# Nanobody substitutions against HPr

The target is the phosphocarrier protein HPr from Nonomuraea cavernae.

Target sequence: MWGMSCSDGIKSGFRHGSGWSGPAHEEDRMPERKVTVVAEVGLHARPAATFVRAATKAPMDVTVAKVPGGDPINAKSILQILALDVRQDETIVIKAEGKGADEVLDELAKIAGSP

Starting nanobody, numbered sequentially rather than by an antibody scheme: QVQLQESGGGLVQAGGSLRLSCAASGRTDGVYVMAWFRQTPGKEREFVAAIDLDSGETLYADSVKGRLTISRGNAKNTVSLQMNVLKPDDTAVYYCAAVRRTPDEENIYWGQGTQVTVSS

This is the structural model for those sequences.
């Protein structure tokens, strides 16, 4: 097979390195948590600082995006969290992958969703 | 605690320029990011610009890109916001923020704000 690989290999193998196996059960998808920010200050004041501190302790990369359609940003960067400008009642999705990701996501979702 | 003092606000005609400044004082060890937000009456505070004081990396709201520039000031833990080609929509109270990280916690501190008024 390889009709498609002639240029530089299979380009359809997105998530290369880990994601080329076929469609699979939920455990093959990147773990994520959606959370609606309910604090009046949004994710700007102390909640933002607490969130970034927790994300920085995580051993894997963590991203945040506004839902719907937002571009993901680095959850470990207070600069990017502030620039994301998450306000009260907006929903974000937090993503991480690898060993321990579910625990990291649970903690971050709790912080972001706290009043 | 960190105290922030903004300065440089005022009244300017549309198309004009202003330069805002902010200095952090008090317990400033660990301050590593500073930012500007703004608020118009009846609306929520919105992000304008931020800078990492160590690396110089900057980020801007889309509404101000190309017109407003955040930079580090001459003194430690100071920043400025150069505001060019000002529009009536830029009228707001501008707030400085500083992020301080210590081994025990991370906190964001806010200034009292400085009024910028852009007349048409």

All structures and binding effects here are computed estimates that only experiments could confirm.

## CDR2 and the target's L79

Problem: Would you expect A50->W to loosen the nanobody's hold on the target?

Solution: Yes, it is predicted to loosen it. In the template (the best design so far), the binder's A50 rests against the target's L79. With tryptophan, no reliable pose emerges, perhaps because the rings need more room than a methyl group.

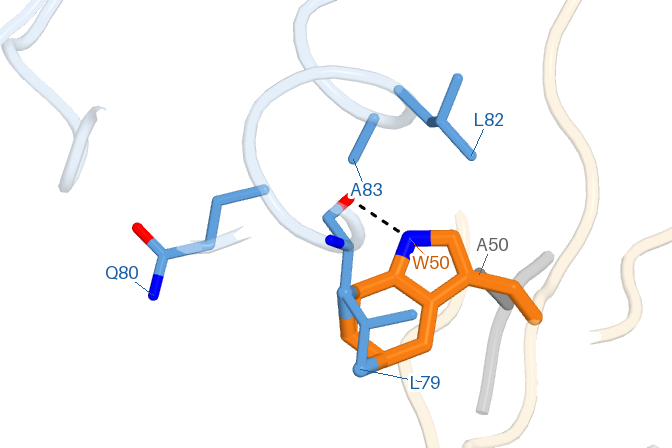
A50->W near the target's L79, Q80, L82 and A83, with the old side chain gray, the new one orange and target residues blue. Dashes in these pictures mark polar contacts in a single prediction; a bond that most other predictions lack is treated as absent in the text.

Problem: Would D52->Y make the binder better?

Solution: Probably not; it is predicted to be worse. The binder's D52 only grazes the target's L79. Tyrosine offers more nonpolar surface, but the variant has no dependable pose to explain the loss.

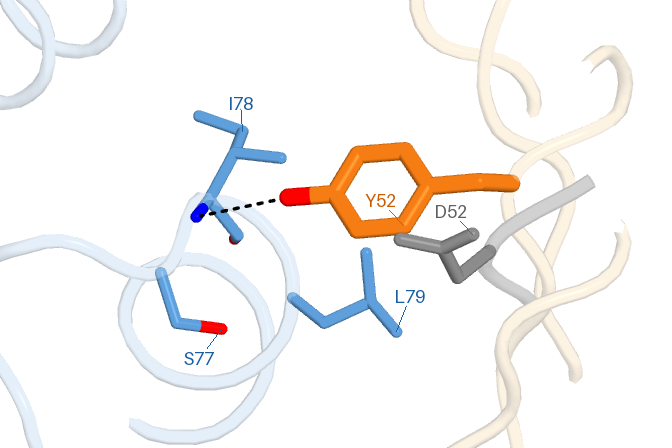
D52->Y near the target's S77, I78 and L79.

Problem: How does the A50->L variant compare with the template in affinity?

Solution: Its predicted affinity falls short. Leucine would seem a natural partner for the target's L79, yet the placement becomes uncertain. Even this smaller increase in bulk may be too much.

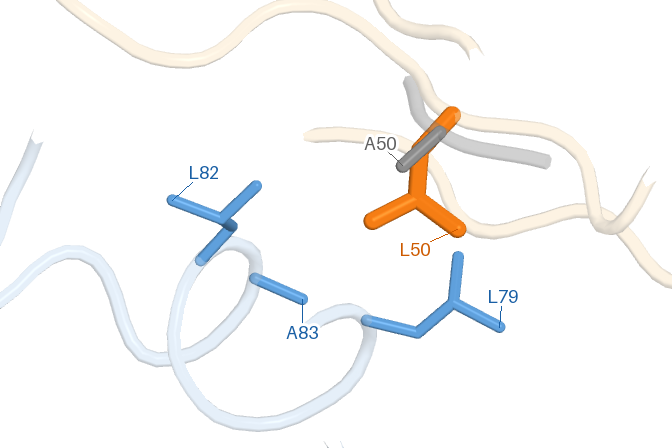
A50->L beside the target's L79, L82 and A83.

Problem: Verdict on A50->Y?

Solution: Detrimental, by prediction. Alanine's contact with the target's L79 again gives way to an unresolved pose. Tryptophan, leucine and tyrosine all lose here, suggesting that space is tight.

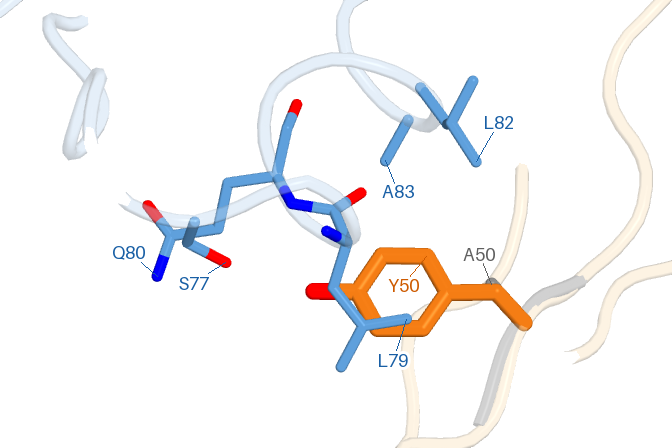
A50->Y laid onto the template's pose, near the target's L79, Q80, L82 and A83.

## CDR3 and the helix around the target's A49

Problem: Does the E106->Y variant bind more tightly or more loosely than the template?

Solution: Much more tightly, the prediction says. The binder's glutamate touches only the target's A49, whereas tyrosine also reaches V52 and R53. Its ring probably suits these small nonpolar side chains and the arginine's hydrocarbon stem better than a carboxylate does. This variant becomes the template.

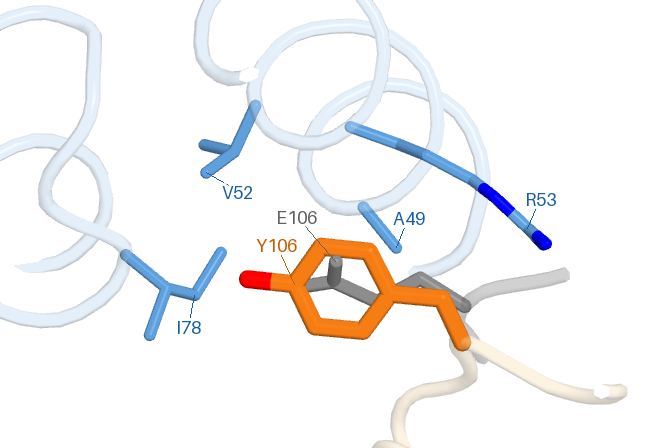
E106->Y with the target's A49, V52 and R53.

Problem: Would you expect I108->W to loosen the hold?

Solution: Yes, the modelled hold is far looser. The binder's I108 sits against the target's A45, and tryptophan leaves no trustworthy pose. The larger side chain may not fit these surroundings.

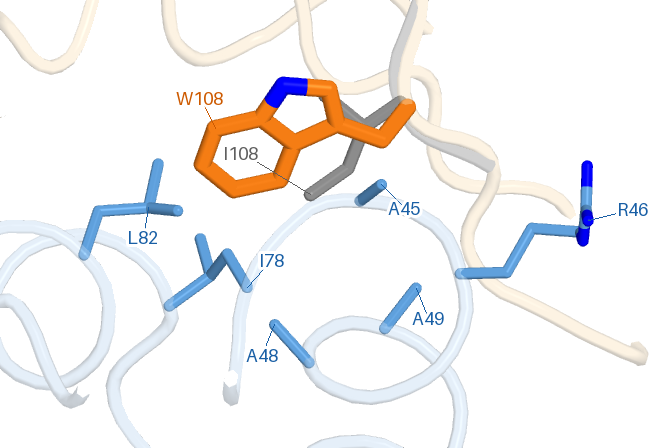
I108->W laid onto the template's pose, near the target's A45, A49 and L82.

## The binder around the target's I78 and L79

Problem: Would I51->L together with E57->S make the binder better?

Solution: Probably not; the pair is predicted to be far worse. Binder position 51 just brushes the target's L79 either way, while serine gives up the packing that E57 has with L79. The binder's N107 gains a hydrogen bond to the target's R46, apparently too little to compensate. The lost packing is a plausible cause, but neither substitution is tested alone.

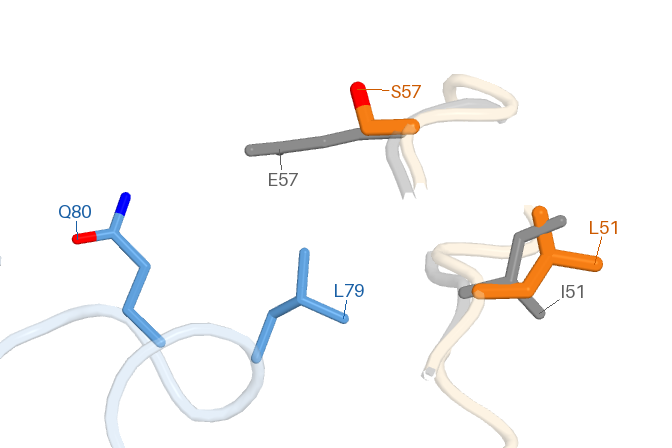
I51->L and E57->S near the target's L79 and Q80.

Problem: How does D52->N compare with the template in affinity?

Solution: It falls far short in the prediction. Asparagine keeps aspartate's size but drops its charge, and no convincing pose remains. The binder's faint contact here with the target's L79 does not explain this; aspartate may help shape CDR2.

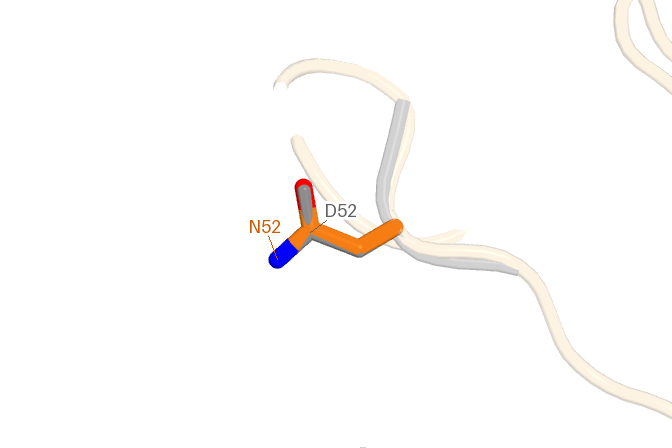
D52->N laid onto the template's pose, with no target residue close enough to draw.

Problem: Verdict on V99->F?

Solution: Strongly detrimental, as computed. Like valine, phenylalanine in this CDR3 position meets the target's I78, but the pose shifts. In the binder's framework, F37 loses the target's H44 and L82, and E44 loses the target's R87. The ring seems to keep one contact by levering others apart.

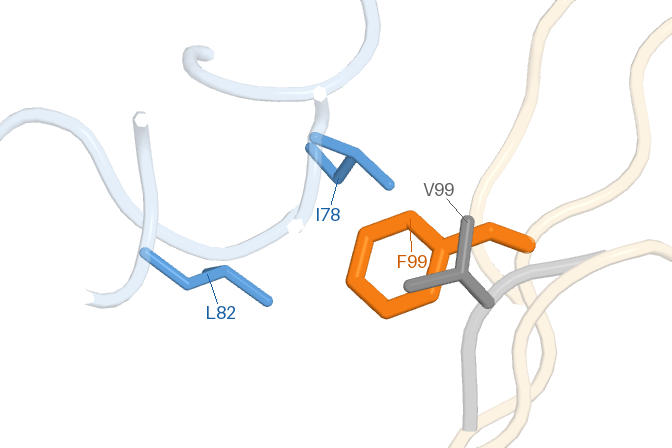
V99->F with the target's I78 and L82.

## Side chains facing the target's helices

Problem: Does Y106->A bind more tightly or more loosely than the template?

Solution: Far more loosely, by prediction. The binder's tyrosine spans the target's A49, V52 and R53, while alanine yields no settled pose. A methyl group is probably too short to cover that patch.

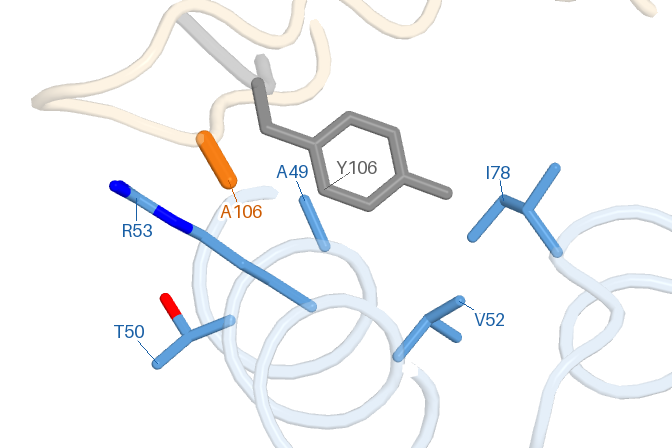
Y106->A facing the target's A49, V52 and R53.

Problem: Would you expect E57->W to loosen the hold?

Solution: Yes, the predicted hold is much weaker. The binder's E57 lies against the target's L79, and with tryptophan the pose is in doubt. Since the serine-containing variant also loses, this site may prefer glutamate's reach, flexibility or charge.

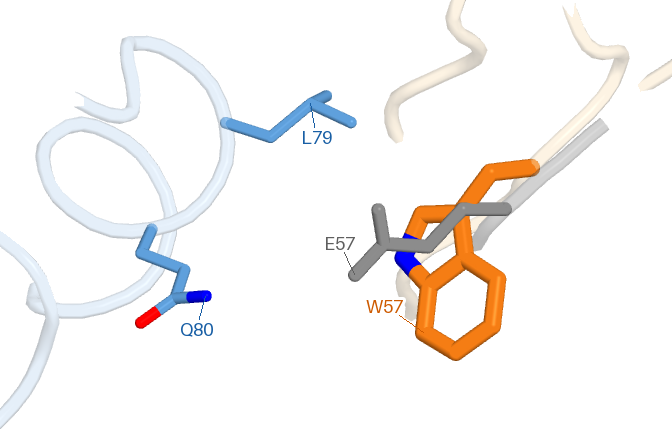
E57->W near the target's L79 and Q80.

Problem: Would L59->M make the binder better?

Solution: Probably, yes; predicted binding improves. Both side chains contact the target's L79, Q80 and A83 from CDR2, and the binder's A50 actually loses its contact with L79. The contacts do not explain the gain, though unbranched methionine may settle more easily onto this surface. The substitution joins the template.

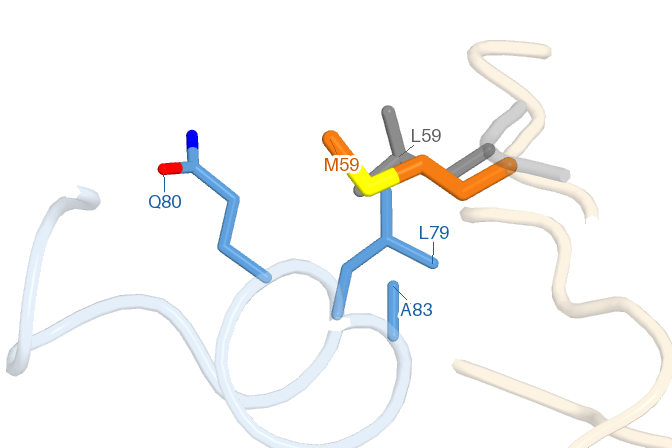
L59->M against the target's L79, Q80 and A83.

## CDR3 from the target's A45 to R53

Problem: How does the variant with Y106->I and I108->W compare with the template in affinity?

Solution: It is predicted to outperform it. The binder's I106 still covers the target's A49, V52 and R53, while W108 keeps A45 and trades A49 for L82. The binder's D104 gains a backbone hydrogen bond to the target's R53. Meanwhile, the binder's F37 loses the target's L82, and the binder's F47 loses both its packing and its backbone hydrogen bond with the target's D85.

I108->W alone fares badly on an earlier template, so a smaller residue at 106 may make room for it. However, position 59 also differs now, and Y106->I is never tested alone. The pair enters the template and shares the credit.

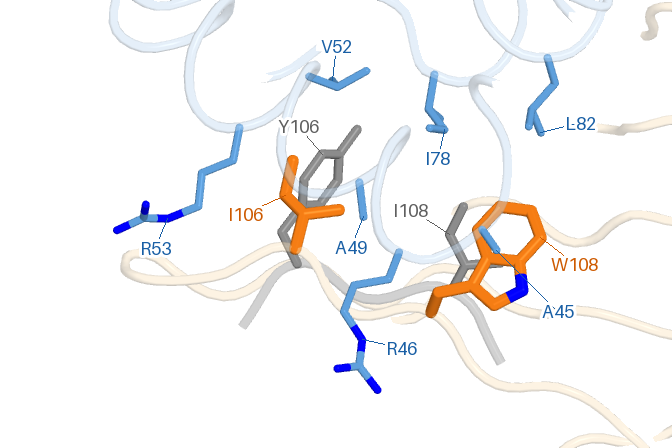
Y106->I and I108->W with the target's A45, A49, V52, R53 and L82.

Problem: Verdict on D104->E?

Solution: Neutral, as modelled. Either binder residue makes a backbone hydrogen bond to the target's R53, so side-chain length probably matters little. The template keeps D104.

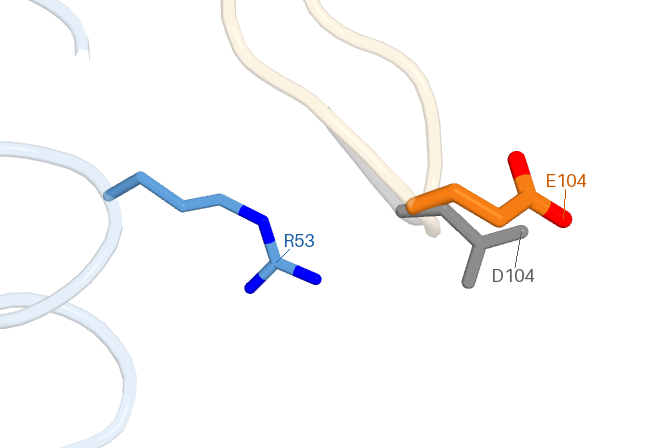
D104->E beside the target's R53.

## The margins of CDR2

Problem: Does T58->A bind more tightly or more loosely than the template?

Solution: More tightly, according to the prediction. Neither residue has a lasting contact with the target, so contacts offer no explanation. An indirect effect on the binder's neighbouring E57 and M59 is possible. The template takes on A58.

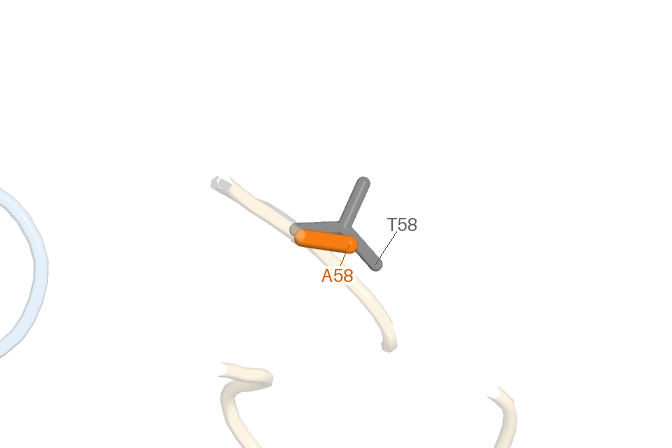
T58->A, with no target residue close enough to draw.

Problem: Would you expect D52->F to loosen the hold?

Solution: Yes, it is predicted to loosen it greatly. Aspartate's glancing contact with the target's L79 gives way to no credible pose. Tyrosine, asparagine and phenylalanine all remove the charge and all lose, hinting that the carboxylate matters more than bulk.

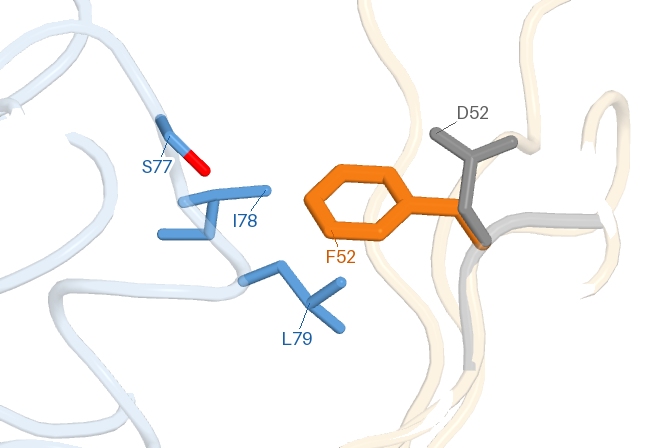
D52->F laid onto the template's pose, near the target's S77, I78 and L79.

## What this target wants

The best design carries T58->A, L59->M, E106->I (by way of tyrosine) and I108->W. It is predicted to bind far better than the starting nanobody, with a confidently modelled interface.

Final sequence: QVQLQESGGGLVQAGGSLRLSCAASGRTDGVYVMAWFRQTPGKEREFVAAIDLDSGEAMYADSVKGRLTISRGNAKNTVSLQMNVLKPDDTAVYYCAAVRRTPDEINWYWGQGTQVTVSS

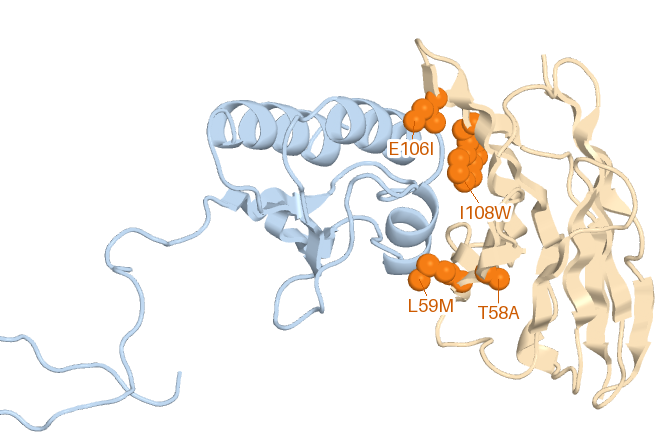
The final complex, with the target pale blue, the binder pale orange and side chains that differ from the start as orange spheres.

The predictions favor nonpolar coverage of two helical patches. On the first, binder position 106 needs a substantial side chain across the target's A49, V52 and R53: tyrosine, or isoleucine paired with W108. That tryptophan reaches the target's A45 and L82, while the binder's D104 backbone holds the target's R53.

On the second, the binder's Y32, V33 and V99 meet the target's I78, and the binder's E57 and M59 meet the target's L79. Flexible methionine is favored at 59, with alanine next door at 58.

The framework contributes too, although it goes untested. Its F37, F47 and W110 contact the target's H44, L82/A83 and A45 respectively, and its E46 forms a salt bridge with the target's R87. The binder's E44 sits near the target's like-charged E40, a possible liability.

The predictions argue against enlarging the binder's A50 or V99, replacing D52, putting tryptophan at 57, combining L51 with S57, shrinking 106 to alanine, or adding W108 alone beside Y106.